# Nanobody variants against an Olsenella uli XRE-family regulator

The target is an XRE-family transcriptional regulator from Olsenella uli, or possibly one domain of it.

Target sequence: MGERYKEASDRSADAVAAGPRSTQGERAVHENNLRYLRDKVGLSQVQVAAQLGVSSKTYSSWETGRTELGAERIRALCDLLGCTPNDVLGYRGHTSFAPVTTIEETIVDLYGRLAPNVRMAVLEIMRDSAKKRRPR

Starting nanobody, numbered sequentially along the chain: QVQLVESGGGLVRTGGSLRLSCAASGSISSRYLAKWYRQAPGLQREWIATILPYGKTFYASSVEGRFTGSRENEETVYLYLNNLEPEDTAVYYCEVFDYSTGRDYWGQGTQVTVSS

Predicted starting complex, target first:
């Protein structure tokens, strides 16, 4: 039963300050993209928990970052959600959804329209040109 | 500038079948998920299916067992509608979410009408 959440666990303590609780709070907050990714897939927390063989409370604690995810759980979530560990962790120094320029979008679009042999030729030209630009 | 185009809708009798397709007008990465929705007049849009990059699928209870989503190639997603009922009458939309770019794409929809 989720009755313990109804106790409104000392809301005033959260308002007091960042002081003595900071060390445990910092380790208890493990940011990830699970909620976003789960919403994109269209599964509820209950459904994900069932697929993983854990309680909804356990899954919720992972999603909110209160409990750290282990590597095996990350792998299982990636298999379930069709994503990568980098997607789950947001690892790249920026969000995975950083904007790209219009020119970059055009390059990707044009490249995707090319026949496979032409794609390879274009890549080779780009590689050769990029090497010449860098001083050695 | 990528747009999705749904097709395959039309008029069918109760118990009939249709195949809807959703195709991109440009390049989308191979790492995407697709979702199907439908919206009947006066109702909220209803999620009905999700197709993951590696073929795993999920369905709303209202269509499970009757509808099947699939990816037959990297550029086209299908929804097979079987044992159609008048309550399945709606505009069907596809959405694609590209994991690599974080971009969402939506189609304009295709009408499915099931006569009694």
């Amino acid at each position: 039963m989720g009755e313990r959440y109804k106790e409104a666990s000392d809301r005033s303590a959260d308002a007091v300050a960042a002081g003595p609780r900071s060390t445990q709070g910092e380790r208890a907050v493990h940011e990830n993209n699970l909620r976003y990714l789960r919403d994109k897939v269209g599964l509820s927390q209950v459904q994900v928990a069932a697929q993983l063989g854990v309680s909804s409370k356990t899954y919720s604690s992972w999603e909110t970052g209160r409990t750290e995810l282990g590597a095996e759980r990350i792998r299982a979530l990636c298999d379930l959600l069709g994503c990568t560990p980098n997607d789950v962790l947001g690892y790249r120094g920026h969000t995975s959804f950083a904007p790209v320029t219009t020119i970059e979008e055009t390059i990707v679009d044009l490249y995707g329209r090319l026949a496979p042999n032409v794609r390879m030729a274009v890549l080779e030209i780009m590689r050769d040109s990029a090497k010449k630009r860098r001083p050695r | 500038q990528v747009q999705l185009v749904e097709s395959g809708g039309g008029l069918v009798r109760t118990g009939g079948s249709l195949r809807l397709s959703c195709a991109a007008s440009g390049s989308i990465s191979s790492r995407y998920l697709a979702k199907w929705y439908r919206q009947a007049p006066g109702l909220q849009r209803e999620w009905i299916a999700t197709i993951l990059p590696y073929g795993k699928t999920f369905y709303a209870s209202s269509v499970e067992g009757r509808f099947t989503g699939s990816r037959e190639n990297e550029e086209t997603v299908y929804l097979y509608l079987n044992n159609l009922e008048p309550e399945d009458t709606a505009v069907y939309y596809c959405e694609v979410f590209d994991y690599s770019t974080g971009r969402d794409y939506w189609g304009q929809g295709t009408q499915v009408t099931v006569s009694s």

All structures and outcomes here are computed predictions, and none has been measured in an experiment.

## Around the target's Lys40 and Val41

R103Y+D104Y changes two CDR3 residues of the binder: Arg103 has no lasting contact, while Asp104 forms a salt bridge with the target's Lys40. The variant ranks far lower. No reliable pose emerges, and the lost charge pair may contribute.

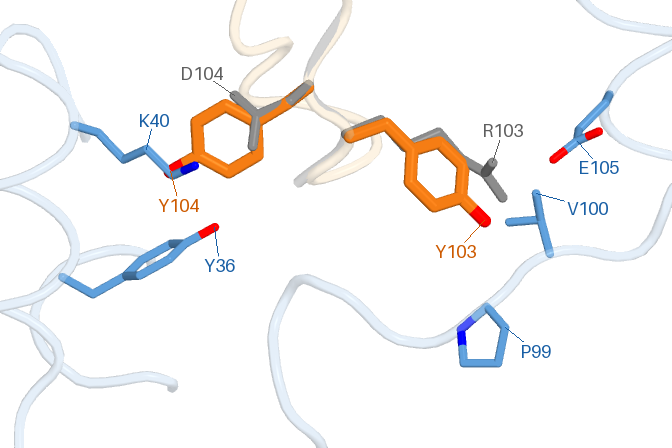
R103Y+D104Y near the target's Tyr36 and Lys40, with old side chains gray, new ones orange and target residues blue. The close-ups each come from a single predicted structure, whose polar contacts are dashed; a bond that most other predictions lack is treated as absent in the text.

Next comes S27T+R31V+K35S+Y99R. Binder Ser27 is free of the target, Arg31 pairs with target Asp87 and touches Thr84, and Lys35 hydrogen-bonds to the target's Lys40 backbone. Binder Tyr99 lies against target Leu37, Gly82 and Cys83 and hydrogen-bonds to the Leu81 backbone. Predicted binding is sharply reduced. The binding mode is uncertain, plausibly because three contacting side chains go at once.

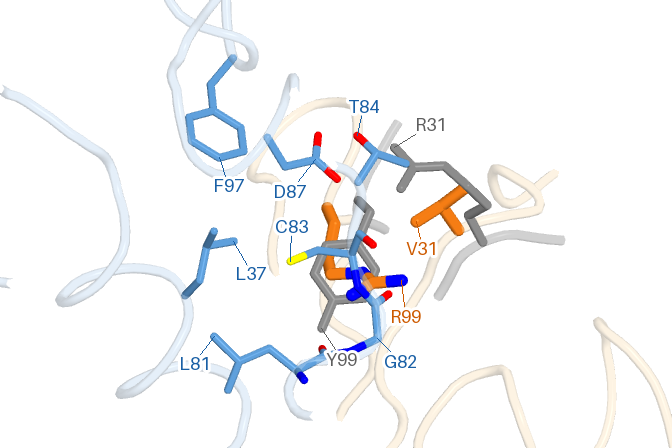
R31V and Y99R beside target Leu37, Leu81, Thr84 and Asp87.

S27T+L52K alters binder Ser27 again, along with CDR2's Leu52, which rests on target Val41 and Leu81. This is expected to hurt badly. There is no dependable pose; a charged lysine probably suits that hydrophobic patch poorly.

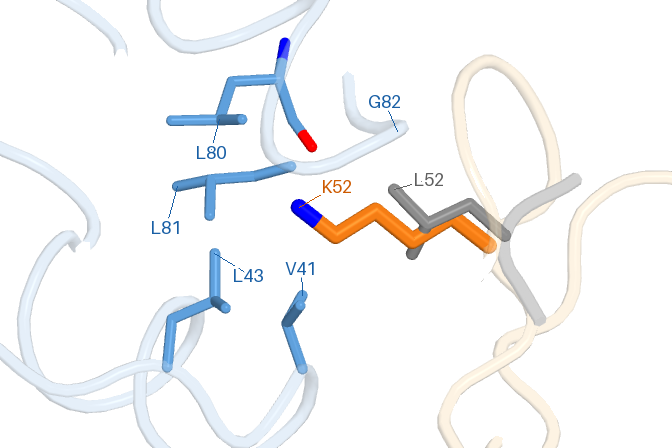
L52K with target Val41, Leu81 and Gly82.

L52P+S100L+G102Y+D104Y replaces binder Leu52 and the bridging Asp104, plus Ser100, which makes no contact, and Gly102, which grazes target Tyr36. Predicted binding is essentially unchanged, and the parent sequence stays. The nanobody docks differently: Tyr102 covers target Leu37, Lys40 and Val41 and hydrogen-bonds to the Leu81 backbone, while binder Tyr104 bonds to the backbone of target residues 40–42. Binder Pro52 only brushes target Gln51. The tyrosines seem to compensate, so Leu52 and Asp104 may matter mainly in the original pose.

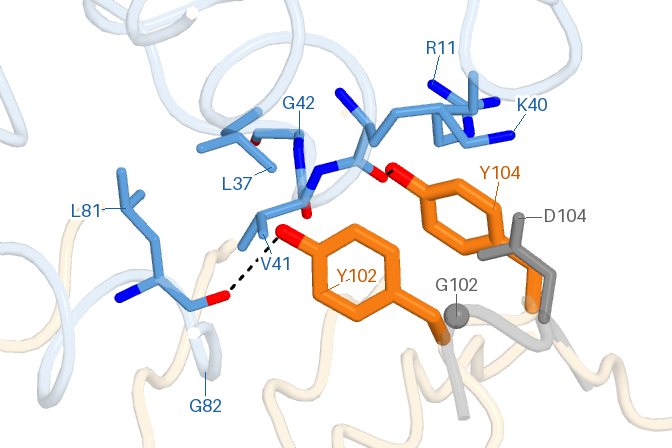
G102Y and D104Y with target Leu37, Lys40, Val41, Gly42 and Leu81.

S27I+K35D+F58W+F97E changes binder Ser27, Lys35 and two aromatics: Phe58, on target Val41 and Leu43, and Phe97, on target Tyr36 and Lys40. The predicted effect is strongly negative, with no trustworthy pose. Aspartate cannot donate lysine's hydrogen bond and glutamate lacks a ring, but their effects cannot be separated from the rest.

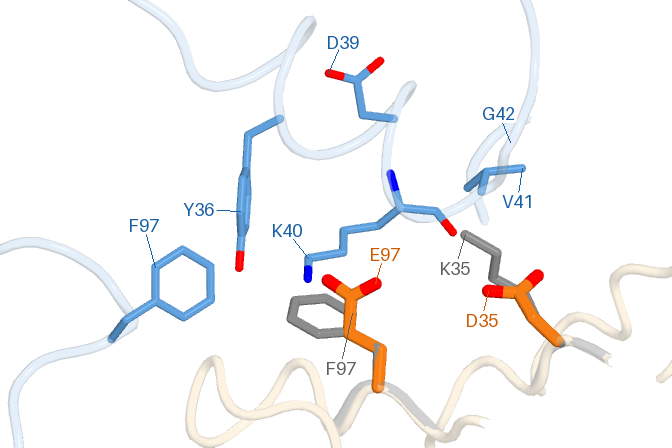
K35D and F97E near target Tyr36, Lys40 and Val41.

## CDR2 and its neighbours

In T50S+G102R, binder Thr50 touches target Val41 and hydrogen-bonds to its backbone, and binder Gly102 is only just within reach of target Tyr36. The variant ranks higher and becomes the parent sequence. Ser50 keeps the hydrogen bond, and Arg102 lies against the tyrosine. Binder Leu52 also gains target Gly82, while binder Lys56 and Phe58 reach target Leu80. The broader footprint may explain the gain.

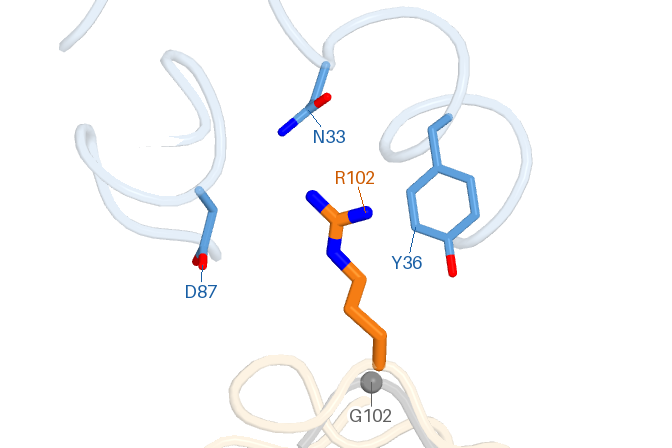
G102R with target Asn33, Tyr36 and Asp87.

S50T+T57V+F58H+S100G follows. Binder Ser50 bonds to the target's Val41 backbone, Thr57 makes no contact, Phe58 touches target Val41, Leu43 and Leu80, and binder Ser100 now meets target Pro99. Predicted binding is improved, so all four changes are carried forward. In a shifted pose, Thr50 again rests on target Val41, and Val57 and Gly100 make no steady contact. Binder His58 keeps both target leucines and adds a hydrogen bond to the Leu80 backbone, a plausible benefit of a polar ring.

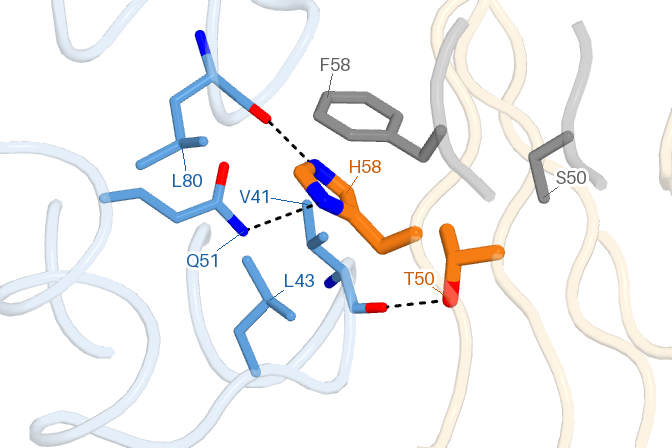
S50T and F58H with target Val41, Leu43 and Leu80.

H58F+Y99F changes the binder rings that hydrogen-bond to the backbone of target Leu80 and Leu81, respectively. The variant is predicted to bind much worse. Both rings still pack, but both bonds vanish, the pose moves, and binder Lys35, Leu52 and Lys56 lose packing contacts. Earlier parent sequences tolerated Phe58, which casts suspicion on the missing Tyr99 hydroxyl without isolating it.

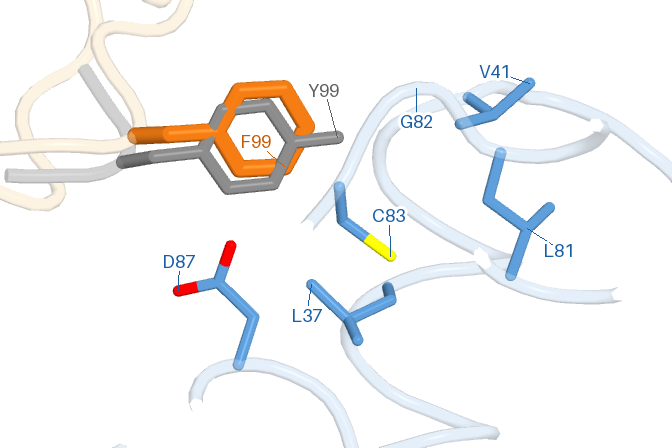
Y99F with target Leu37, Leu81, Gly82 and Cys83.

L33I+T101I involves binder Leu33, a CDR1 residue on target Val41, and Thr101, which has no stable partner. It ranks lower. As the pose shifts, Ile33 trades target Val41 for Lys40, and Ile101 meets target Thr106. Isoleucine's branching near the backbone may fit the valine less well.

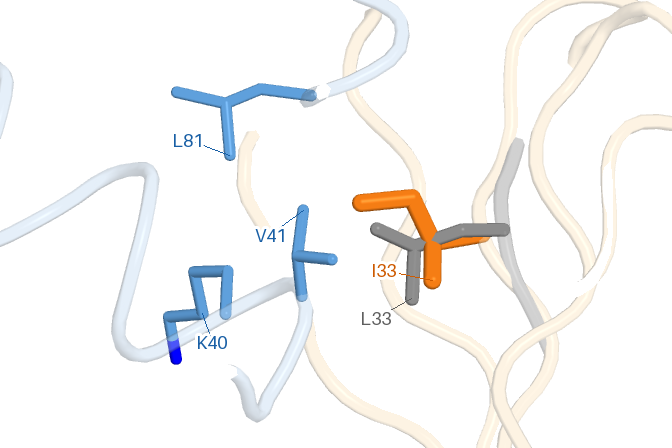
L33I beside target Lys40, Val41 and Leu81.

With K56Y+D104S, the binder gives up Lys56, on target Leu80, and Asp104, paired with target Lys40. The predicted effect is negative. The pose shifts, Tyr56 finds no partner, and Ser104 hardly reaches the lysine. Unlike the earlier double-tyrosine arrangement, nothing appears to offset the losses.

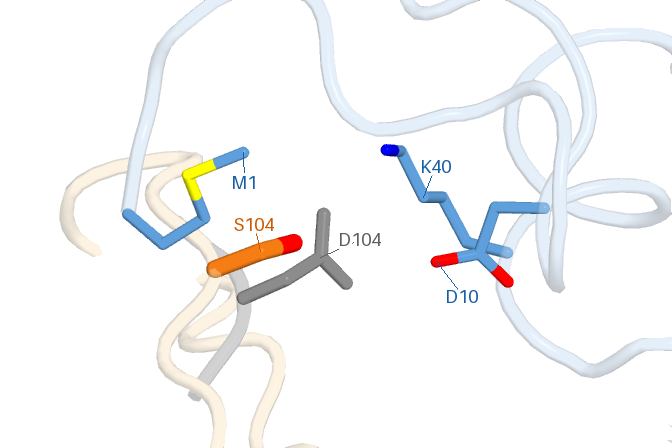
D104S with target Lys40, Met1 and Asp10.

S30N+H58Y changes binder Ser30, which has no regular contact, and His58, on target Leu43 and Leu80. The ranking barely moves, and the parent sequence is kept. In an adjusted pose, Tyr58 preserves the hydrogen bond to the target's Leu80 backbone, and Asn30 bonds to target Val100 and Glu105. Binder Lys35 and Lys56 lose packing, so gains and losses may cancel.

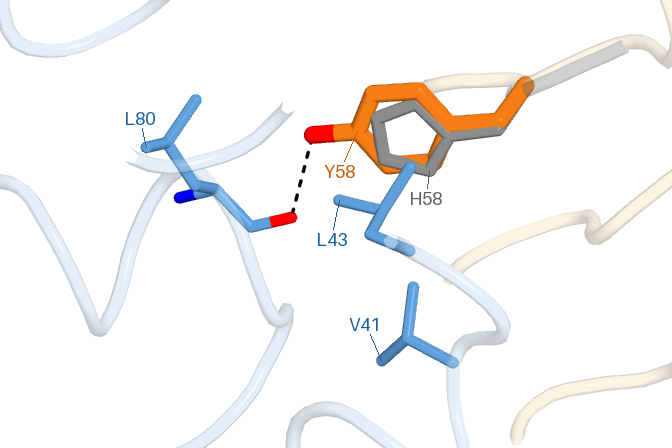
H58Y with target Val41, Leu43 and Leu80.

## CDR1 and CDR3 near the target's Asp87 and Tyr36

In I28Y+R31H+F97Y+T101S, binder Ile28 grazes target Thr102, Arg31 pairs with target Asp87, Phe97 lies on target Tyr36 and Lys40, and binder Thr101 is free. Predicted binding falls steeply. Binder Tyr97 hydrogen-bonds to target Tyr36, but His31 makes no salt bridge, and the shifted pose costs binder Tyr99 its packing on target Leu37, Gly82 and Cys83. One new bond probably cannot repay all that.

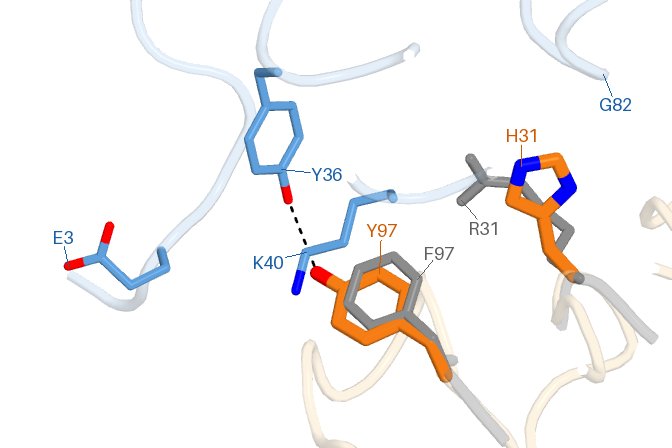
R31H and F97Y with target Tyr36, Lys40 and Gly82.

I28S+R31E revisits the binder's lightly touching Ile28 and salt-bridged Arg31. It ranks far lower, and no convincing pose forms. Glutamate would face the like charge of target Asp87, and repulsion is a likely cause.

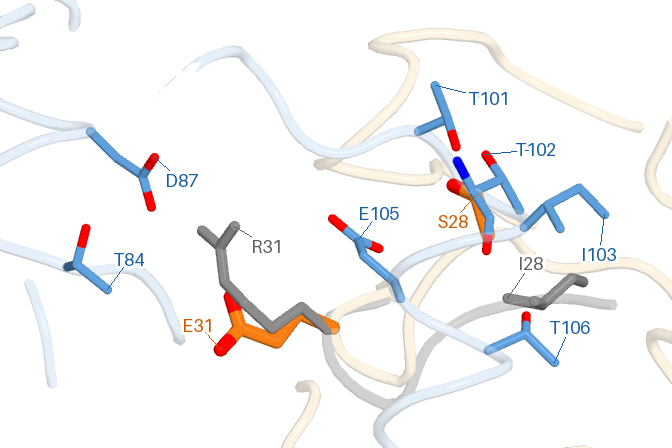
I28S+R31E near target Thr84, Asp87 and Thr102.

S29D+F97G+D98N+Y99R replaces two noncontacting binder residues, Ser29 and Asp98, and the rings of Phe97 and Tyr99, which span target Tyr36, Leu37, Lys40 and residues 81–83. These changes are expected to hurt greatly. The placement is unresolved, probably because much of CDR3's packing surface is gone.

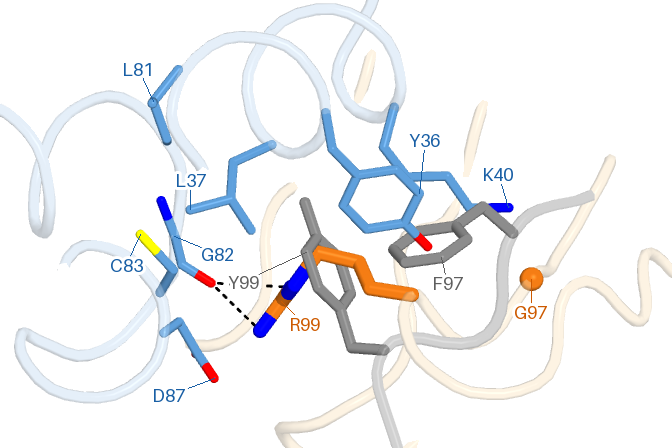
F97G and Y99R with target Tyr36, Leu37, Lys40 and Leu81.

## The target's Val41 and the surrounding binder loops

T50F+R102L changes binder Thr50, bonded to the target's Val41 backbone, and Arg102, now only skimming target Asn33 and Tyr36. The variant is predicted to bind far worse and has no clear pose. Phenylalanine lacks the hydroxyl and may crowd the valine, though Leu102 could contribute too.

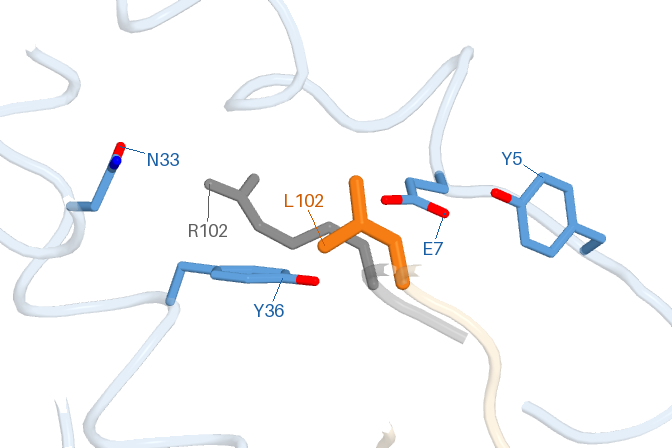
R102L near target Asn33 and Tyr36.

In S27G+S29A+L33F+T101L, binder Leu33 sits on target Val41, Ser27 brushes target Ile103, and binder Ser29 and Thr101 are free. Predicted binding is reduced. Phe33 only grazes target Val41, Leu81 and Gly82, and binder Lys35, Phe97 and Tyr99 each lose a contact as the pose moves. The larger ring may unseat its neighbours.

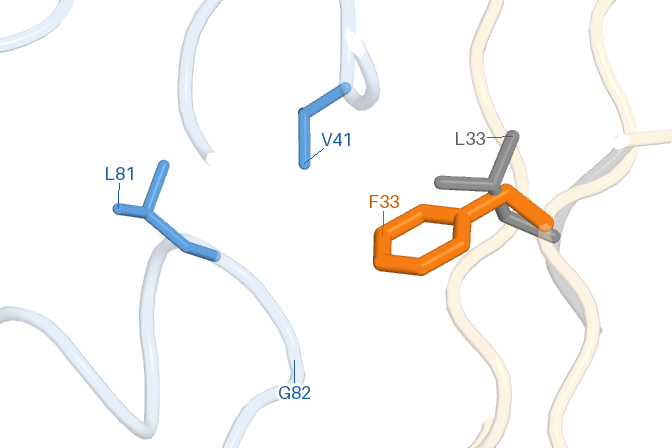
L33F with target Val41, Leu81 and Gly82.

T50Y+G100N alters binder Thr50, at target Val41, and the noncontacting binder Gly100. The ranking drops a long way, with no credible pose. Tyrosine has a hydroxyl, but far from the backbone; since serine and threonine are accepted here, bulk is the likely problem.

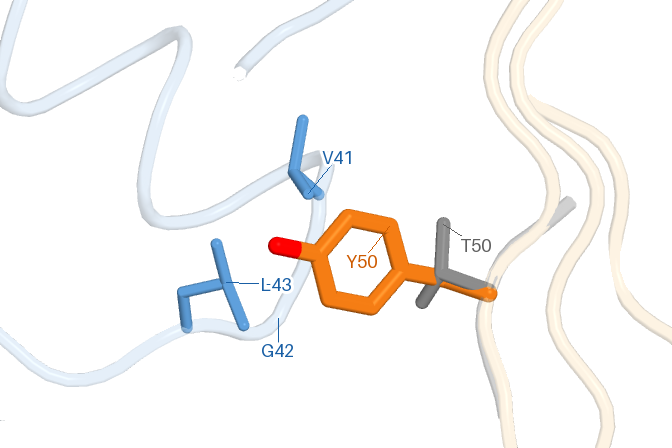
T50Y with target Val41, Gly42 and Leu43.

Y32W+G100D changes binder Tyr32 and Gly100, neither in steady contact with the target. The predicted effect is positive, and both changes are kept. The new residues make no steady contact either, and a shift in pose takes binder Pro53 off target Gly82. The contacts do not explain this gain.

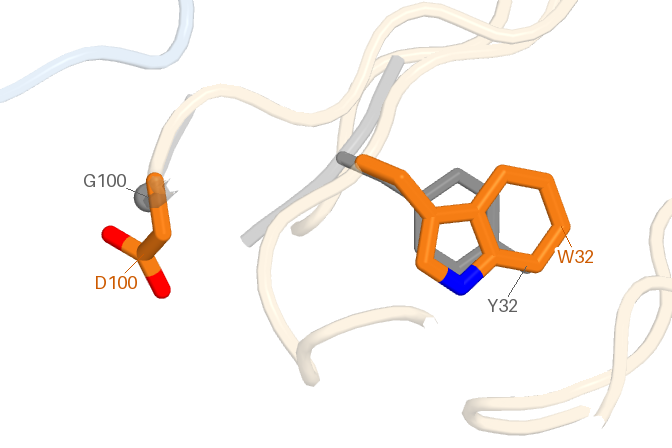
Y32W+G100D, with no target residue close enough to be drawn.

## What the target asks of a binder

The best design overall differs from the start by Y32W+T57V+F58H+S100D+G102R. It ranks far higher, although its predicted interface is only moderately confident.

Final sequence: QVQLVESGGGLVRTGGSLRLSCAASGSISSRWLAKWYRQAPGLQREWIATILPYGKVHYASSVEGRFTGSRENEETVYLYLNNLEPEDTAVYYCEVFDYDTRRDYWGQGTQVTVSS

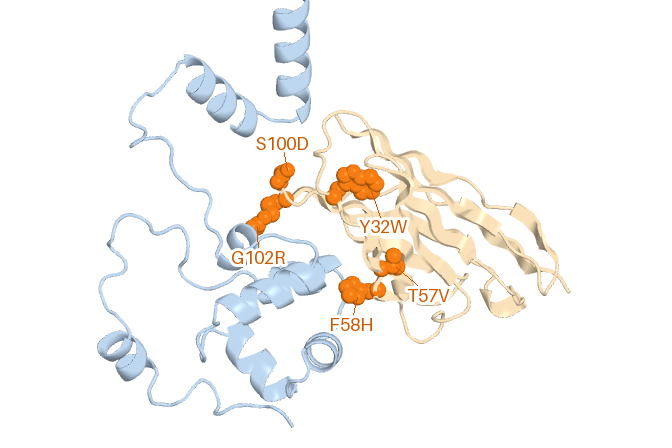
The whole final complex, with the target pale blue, the binder pale orange and side chains that differ from the start as orange spheres.

The predictions favor hydrophobic packing combined with hydrogen bonds to the target's backbone. Target Val41 suits leucines at binder positions 33 and 52 and a small hydroxyl-bearing residue at 50. Target Leu80 suits a hydrogen-bonding ring at binder position 58, histidine or tyrosine, with Lys56 alongside. Binder Tyr99 covers target Leu37, Gly82 and Cys83 while bonding to the Leu81 backbone, and binder Phe97 and Arg102 meet target Tyr36. Charges complete the fit: binder Arg31 pairs with target Asp87, and binder Asp104 with target Lys40, whose backbone accepts a hydrogen bond from binder Lys35.

In this pose, the predictions argue against large rings at binder position 50, isoleucine or phenylalanine at 33, lysine at 52, losing either salt bridge, and replacing Phe97 or Tyr99. Every variant combines several changes, so these preferences for single positions remain inferences.